# Substitutions in a nanobody against a transglycosylase SLT domain protein

The target was a transglycosylase SLT domain protein from an uncultured archaeon: MKKLLFVIFMLCSAAAWAQDIYDNAELVTGCPAWILRGIAGTESGYNPAAVGDDGISVGMFQINERYHDERARKYGEYNPYNSEQAVLIAGYIMADNIRRLSDILDAIAAYRQGVTGVRKHGRTEWYVNKVYKYGVKKYHE

The starting nanobody, numbered sequentially like the target, was: DVQLQASGGGSVQAGGSLRLSCVASQNLTDDNPMGWYRQVPGSQRERVALILNGKTYYAGSVEGRFTISRDNAKNSIYLQMNNLKPEDSAVYYCRAYSDRSYWGQGTQVTVSS

Modelled complex:
């Protein structure tokens, strides 16, 4: 009984170990993996070396480096050009958006606009549609 | 771990030039992003310049005046700062990305009017 449970635990750990970075980020942060895939596609076309906003938004998830020191204090030092690390940061940002907004589509838009921007101006529909397209439609095609 | 040593700061008159240097303790390649940040007291560090895969990026306030460059043989980046202005006065930090992000110690730049 204990040996069988130990083997099952080791096999489950190995299987979890083989999950993609989006599935792992969902397990760690609670943000649905399809949202993270959608953000990666929308923000950079899955390019870990992408640089936008004159060098301020970087990596596959276009992490805003203005907030790096604050995030590093909270989550540990990270490299936003490393997609395994960046997906966790994006997941934590999204988990906060989901907690603060009652509508998941608003939370997705807040990745681009911030929570305050969505509350003041409503969500950017083209952004949400593109996240859904990359995270659901293109992923399953 | 990567250690970064920044140097070349000092005091200059407005319109003058300085060149900052930053040496990394490990061999980094062009696909390891490196850059310069600056900080005035009471503010967060702000990006000044970034170099990645031979491409350079600048804050709008320094574009055309500052030039980042890289010498992989010396494990170094540089910041050539021309036509310096009093608002460029700050502590300048170099940064490198490898397994994680690393910061150098700052070097003070002071520009007098």
């Amino acid at each position: 009984m204990k040996k069988l449970l130990f083997v099952i635990f080791m096999l489950c750990s190995a299987a979890a170990w083989a999950q993609d970075i989006y599935d792992n980020a969902e397990l760690v942060t609670g943000c649905p993996a399809w949202i993270l895939r959608g953000i990666a596609g929308t923000e950079s076309g899955y390019n870990p070396a992408a640089v936008g906003d004159d060098g301020i938004s970087v990596g596959m998830f276009q992490i805003n480096e203005r907030y790096h020191d604050e995030r590093a204090r909270k989550y540990g030092e990270y490299n936003p050009y490393n997609s395994e690390q960046a997906v966790l940061i994006a997941g934590y940002i999204m988990a906060d958006n989901i907690r603060r907004l009652s509508d998941i589509l608003d939370a997705i838009a807040a990745y681009r606009q911030g929570v305050t921007g969505v509350r003041k101006h409503g969500r950017t529909e083209w952004y949400v549609n593109k996240v859904y397209k990359y995270g659901v439609k293109k992923y399953h095609e | 771990d990567v250690q970064l040593q920044a140097s070349g700061g000092g005091s200059v008159q407005a319109g003058g030039s300085l060149r900052l240097s930053c040496v990394a303790s490990q061999n980094l390649t062009d696909d390891n992003p490196m850059g310069w940040y600056r900080q005035v007291p009471g503010s967060q560090r702000e990006r000044v310049a970034l170099i990645l895969n031979g491409k350079t990026y600048y804050a709008g306030s320094v574009e055309g005046r500052f030039t980042i460059s890289r010498d992989n043989a010396k494990n170094s980046i540089y910041l050539q700062m021309n036509n310096l202005k009093p608002e460029d006065s700050a502590v300048y930090y170099c940064r490198a990305y490898s397994d994680r992000s690393y910061w150098g110690q700052g070097t003070q730049v002071t520009v007098s009017s």

All structures and binding effects described here were computed rather than measured.

Trial 1. When Arg95 to Ser was applied in the binder's CDR3 loop, predicted binding weakened sharply. Arginine had formed a salt bridge with target Glu65 and had hydrogen-bonded to and packed against target His68. Serine, short and uncharged, probably could not replace these interactions, and no reliable complex was modelled. The starting design remained the current lead.

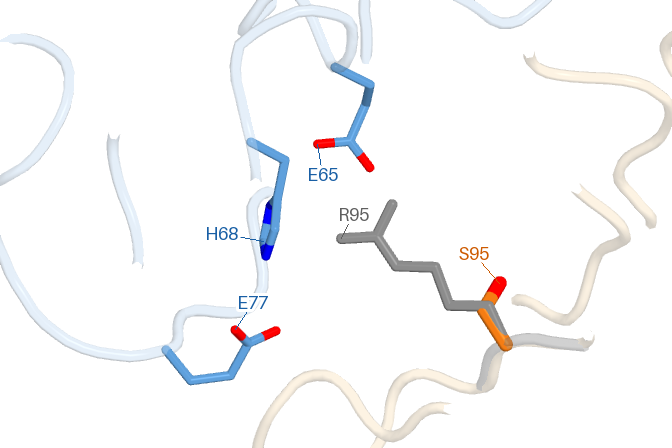
Arg95 to Ser, overlaid on the earlier pose, with the old side chain gray, the new one orange, and target Glu65, His68 and Glu77 blue. Throughout, dashed lines are the polar contacts of just the one model drawn; a bond that most other predictions lack is treated as absent in the text.

Trial 2. In the predictions, Ser98 to Ala in CDR3 appeared roughly neutral. Both residues hydrogen-bonded to target Asn79 through their own backbone, which suggested that the serine hydroxyl was dispensable. The substitution was not kept.

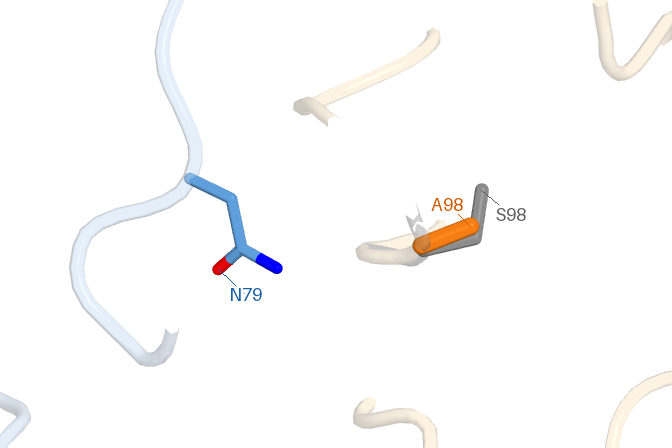
Ser98 to Ala beside target Asn79.

Trial 3. Binding was evaluated for Tyr97 to Phe with Ser98 to Tyr in CDR3, which together improved predicted affinity. Lacking a hydroxyl, Phe97 lost the hydrogen bond to target Glu65, but its ring still lay against target Asn79, Pro80 and Tyr81. Tyr98 preserved the backbone bond. Elsewhere, the binder's framework Gln44 gained packing against target Asp69 and a hydrogen bond to the target's Glu70 backbone, while binder Arg95 bonded to the backbone of target Tyr78. Neither substitution could be credited alone, and both were carried forward.

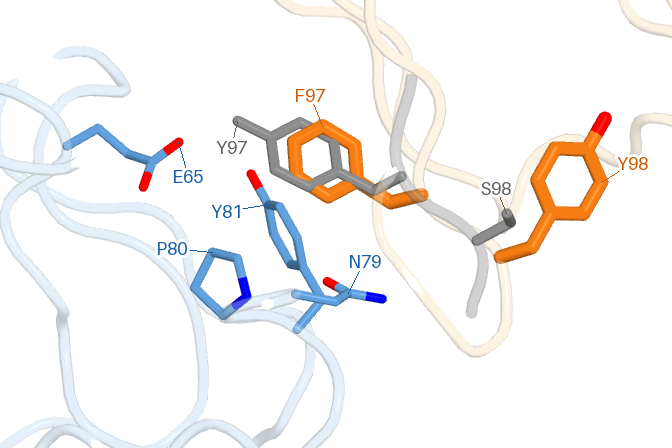
Tyr97 to Phe and Ser98 to Tyr, with target Glu65, Asn79, Pro80 and Tyr81.

Trial 4. Relative to the current lead, Arg100 to Ser in CDR3 was predicted to bind better. Arginine had only grazed target Asn79 and Gln85, and serine brushed these and Glu77. Hydrogen bonds from binder Arg95 to target Tyr78 and from binder Asp99 to target Asn82 disappeared, so the contacts did not explain the gain. Ser100 was adopted.

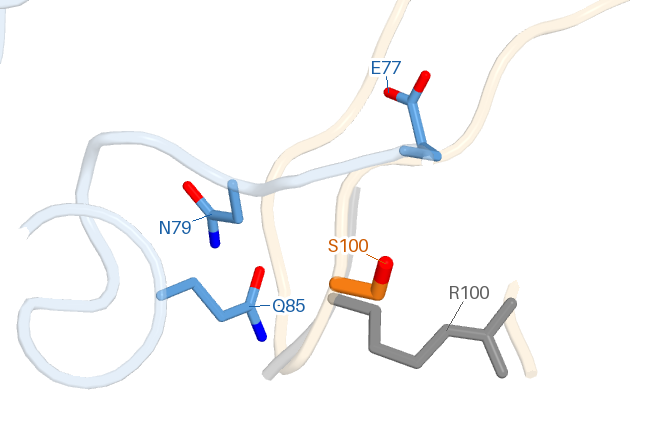
Arg100 to Ser near target Glu77, Asn79 and Gln85.

Trial 5. For Thr56 to Ile with Tyr58 to Met in CDR2, computed binding moved in no clear direction. Position 56 made no lasting contact before or after, and either residue at 58 merely skimmed target Asp54, so there was probably little to gain or lose. The current lead stood.

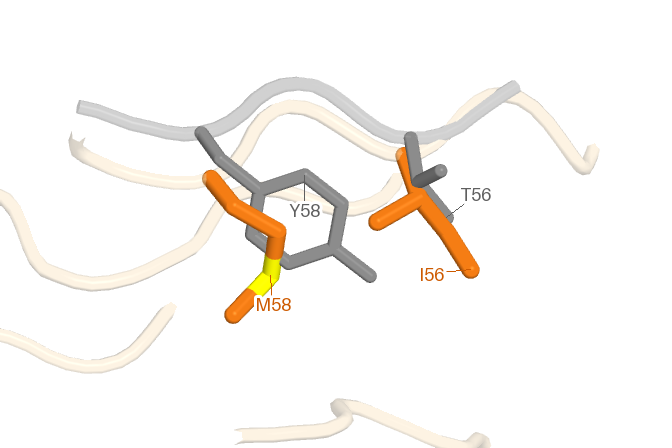
Tyr58 to Met and Thr56 to Ile, with no target residue close enough to draw.

Trial 6. The binding prediction for Leu52 to Tyr and Gly54 to Asp in CDR2, with Tyr98 to Ser and Ser101 to Thr in CDR3, was a large loss. Tyr52 packed against target Ala49, Val51 and Tyr81, which leucine had hardly reached. Binder position 54 stayed out of steady contact, and 98 kept its backbone bond. Thr101 exchanged serine's hydrogen bond to target Glu77 for one to the target's Tyr78 backbone. Binder Gln44 lost its hold on target Asp69 and Glu70, and binder Arg95 lost a salt bridge to target Glu77. No single cause was isolated, and the set was discarded.

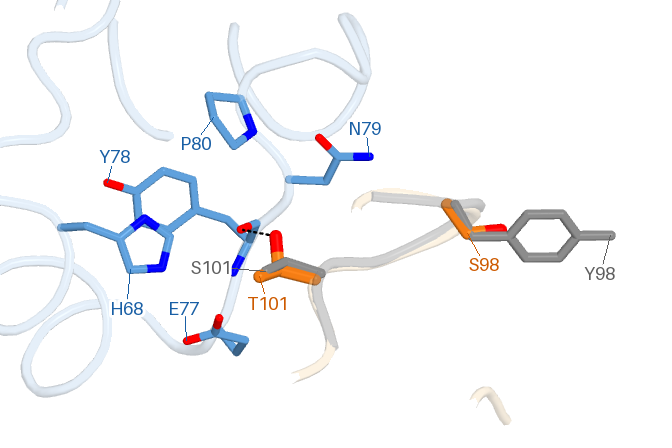
Ser101 to Thr and Tyr98 to Ser, with target His68, Glu77, Tyr78 and Asn79.

Trial 7. When Asn53 to Gly, Gly54 to Glu, Thr56 to Ile and Ser100 to Arg were applied, modelled binding weakened greatly. None of the replaced CDR2 residues had engaged the target steadily, and Ser100 had touched it only lightly. The variant could not be placed with confidence, leaving the loss unexplained, and it was dropped.

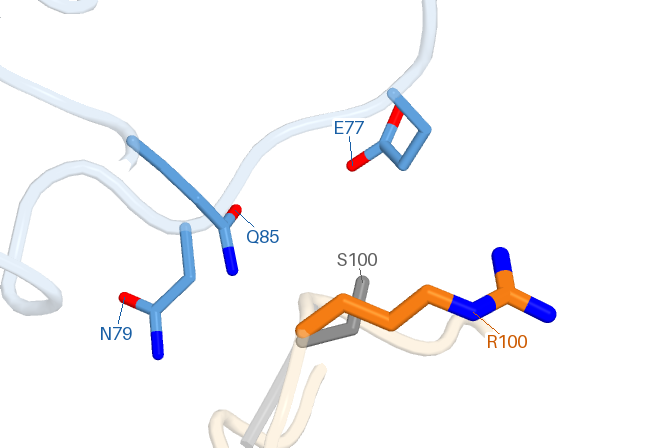
Ser100 to Arg near target Glu77, Asn79 and Gln85.

Trial 8. In the predictions, Leu52 to Thr, Asn53 to Gly, Thr56 to Ile and Tyr98 to Ala together appeared to boost binding. Thr52 grazed target Val51 and Tyr81 much as leucine had, binder positions 53 and 56 still lacked steady contacts, and Ala98 kept the backbone bond to target Asn79. Binder Arg95 lost its salt bridge to target Glu77. These contacts did not account for the improvement, but the variant became the current lead.

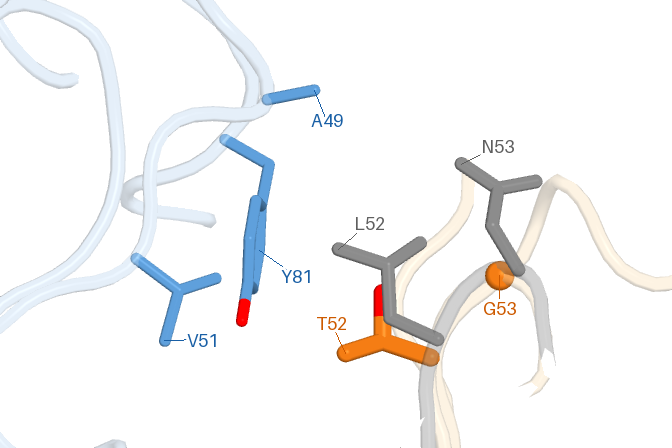
Leu52 to Thr and Asn53 to Gly, with target Ala49, Val51 and Tyr81.

Trial 9. Binding was evaluated for Ser100 to Arg alone, which hurt predicted affinity. Serine had lightly touched target Glu77, Tyr78, Asn79 and Gln85, and arginine reached only the last two. As in trial 4, the small neutral residue was preferred, although such faint contacts offered no clear reason. Ser100 stayed.

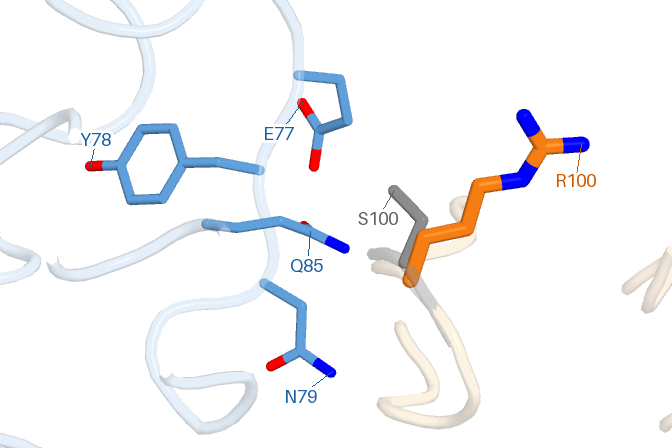
Ser100 to Arg near target Glu77, Tyr78, Asn79 and Gln85.

Trial 10. Relative to the current lead, Ser101 to Arg was expected to bind far worse. Arginine lay against target Glu77, Tyr78 and Gln85, but lost serine's hydrogen bond to that glutamate and formed no salt bridge in return. Binder Pro33, Tyr37 and Leu50 gained contacts, while Gln44 and Arg45 lost some around target Asp69 and Glu70, suggesting that the bulky side chain had shifted the nanobody. It was rejected.

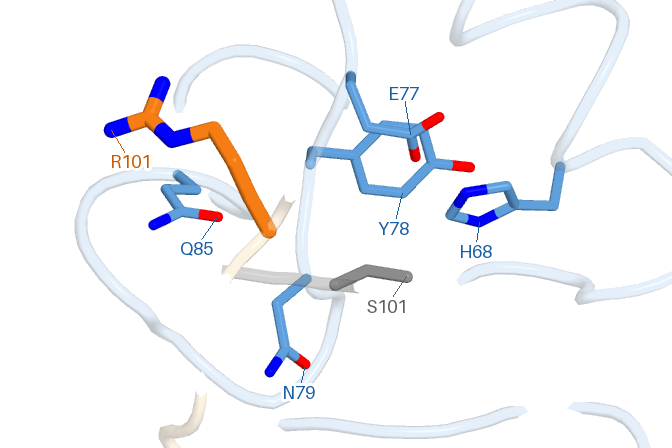
Ser101 to Arg among target His68, Glu77, Tyr78, Asn79 and Gln85.

Trial 11. For Thr52 to Gly, Ile56 to Thr, Phe97 to Tyr and Ser100 to Arg, computed binding moved steeply downward. Of the replaced residues, only Phe97 had packed firmly against the target, and no dependable complex emerged for comparison. Arg100, unfavorable alone, may have contributed. None was retained.

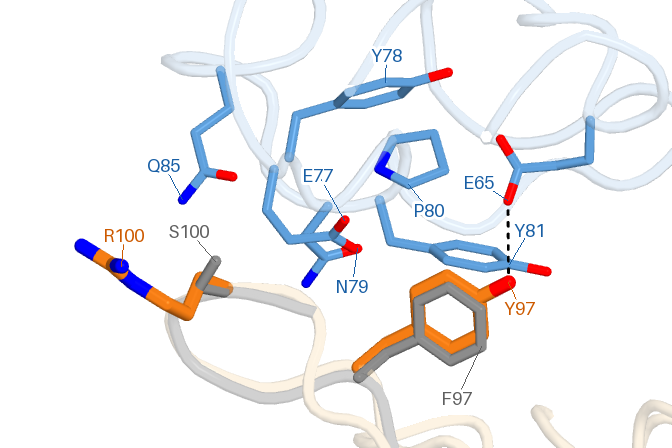
Phe97 to Tyr and Ser100 to Arg, with target Glu65, Asn79, Pro80, Tyr81 and Gln85.

Trial 12. The binding prediction for Arg95 to Val was a large loss. Valine offered neither a charge for target Glu65 nor a side-chain hydrogen bond for target His68, which probably explained why no convincing bound arrangement was found. Arg95 stayed.

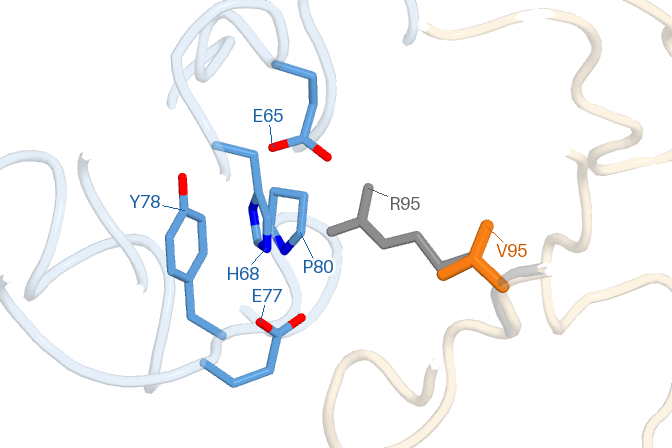
Arg95 to Val, overlaid on the earlier pose, with target Glu65, His68 and Glu77.

Trial 13. When Ser101 to Asn was applied, predicted binding weakened severely. Asparagine still hydrogen-bonded to target Glu77 and added a bond to target His68, yet binder Gln44 lost its contacts with target Asp69 and Glu70. Threonine and arginine at 101 had also been accompanied by losses at Gln44, so a side chain larger than serine may have unseated the framework. Serine was kept.

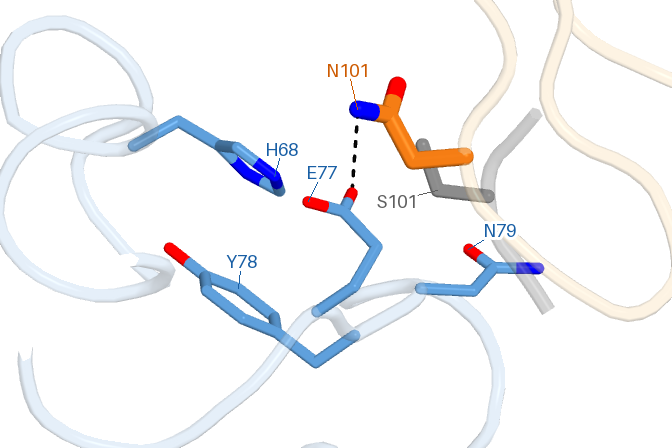
Ser101 to Asn among target His68, Glu77, Tyr78 and Asn79.

Trial 14. In the predictions, Asp31 to Ser in CDR1, with Thr52 to Val, Phe97 to Tyr and Ser100 to Arg, appeared to compromise binding heavily. Val52 packed against target Val51 and Tyr81, Tyr97 regained its hydrogen bond to target Glu65, and binder positions 31 and 100 made little or no contact. Binder Gln44 again parted from target Asp69 and Glu70, which may have outweighed the local gains. The current lead stood.

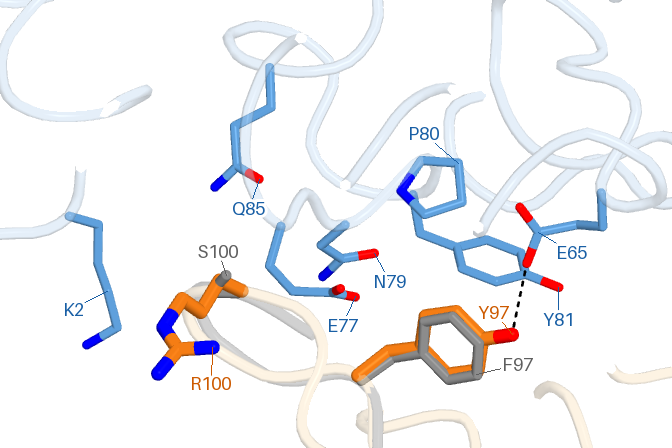
Phe97 to Tyr and Ser100 to Arg, with target Glu65, Glu77, Asn79, Pro80, Tyr81 and Gln85.

Trial 15. Binding was evaluated for Tyr57 to Gln in CDR2, which greatly reduced predicted affinity. Tyrosine had rested against target loop residues Val51, Asp54 and Gly55. Flexible, polar glutamine presumably could not replace that broad ring surface. The variant had no reliable placement and was set aside.

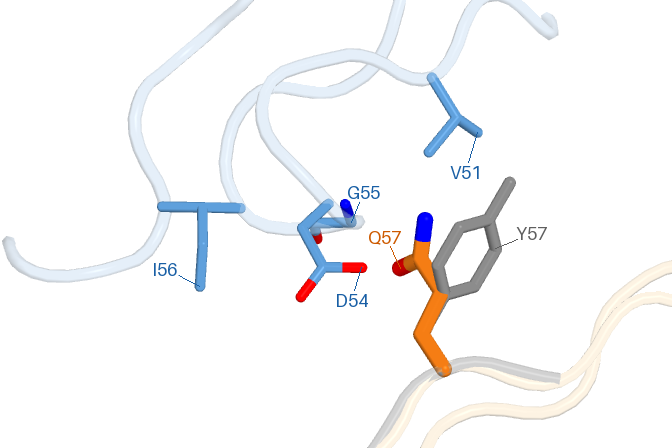
Tyr57 to Gln, overlaid on the earlier pose, with target Val51, Asp54, Gly55 and Ile56.

Trial 16. Relative to the current lead, Tyr57 to Ser with Asp99 to Gln was predicted to bind far worse. Asp99, in CDR3, had bonded through its backbone to target Asn82 and Gln85, but the new complex was too uncertain to interpret. Given trial 15, losing the ring at 57 may have been enough. Neither substitution was kept.

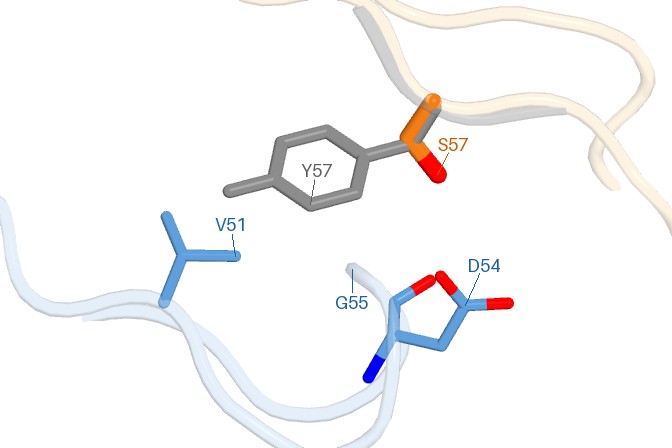
Tyr57 to Ser, overlaid on the earlier pose, with target Val51, Asp54 and Gly55.

Trial 17. For Phe97 to Leu, Ala98 to Pro, Asp99 to Gln and Ser100 to Ile, computed binding fell steeply. This CDR3 stretch had lain along target Asn79 through Asn82 and Gln85, and the variant yielded no trustworthy structure. Leucine removed an aromatic ring, while proline constrained the backbone and removed its amide hydrogen. Either could have mattered, and the whole set was dropped.

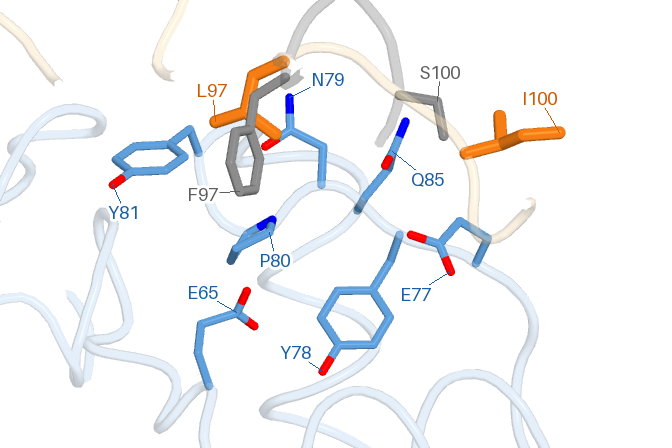
Ser100 to Ile and Phe97 to Leu, overlaid on the earlier pose, with target Asn79, Pro80, Tyr81 and Gln85.

Trial 18. The binding prediction for Arg95 to Pro was a large loss. Like serine and valine, proline gave no credible complex, again suggesting a need for arginine's reach and charge at target Glu65 and His68. The current lead was unchanged.

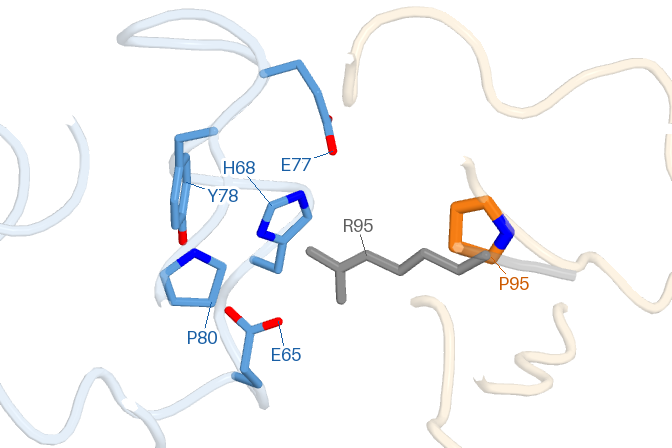
Arg95 to Pro, overlaid on the earlier pose, with target Glu65, His68 and Glu77.

The best design came from trial 8 and was predicted to bind far better than the start. It carried Leu52 to Thr, Asn53 to Gly, Thr56 to Ile, Tyr97 to Phe, Ser98 to Ala and Arg100 to Ser: DVQLQASGGGSVQAGGSLRLSCVASQNLTDDNPMGWYRQVPGSQRERVALITGGKIYYAGSVEGRFTISRDNAKNSIYLQMNNLKPEDSAVYYCRAFADSSYWGQGTQVTVSS

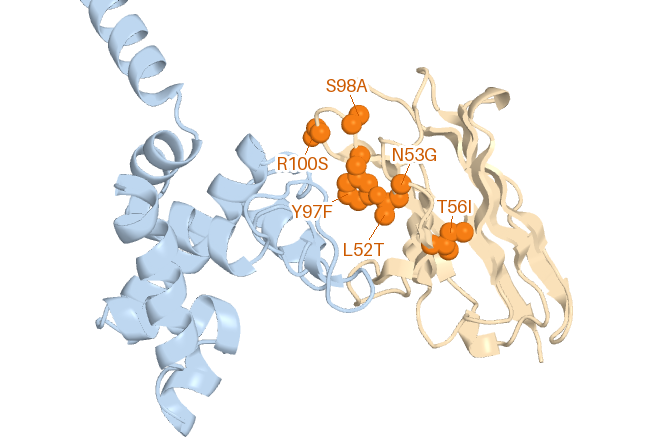
The final complex, with the target pale blue, the binder pale orange and the side chains that differ from the start as orange spheres.

The predictions favored a binder with long, positively charged Arg95 against target Glu65 and His68, and aromatic Tyr57 against target Val51, Asp54 and Gly55. They also favored a ring at 97 against target Asn79, Pro80 and Tyr81, probably phenylalanine, though it was never tested alone. Binder positions 98 and 99 bonded through their backbones, and 98 accepted serine, alanine or tyrosine. The nanobody's framework contributed too, with Gln44 and Arg45 at the target helix bearing Asp69, Arg47 at the backbone of target Asp54 and Gly55, and Trp103 at target Glu77. Small, polar serine was preferred at binder positions 100 and 101. The predictions argued against replacing Arg95 or Tyr57, putting arginine at 100, enlarging 101, or adding local contacts at the expense of those made by Gln44.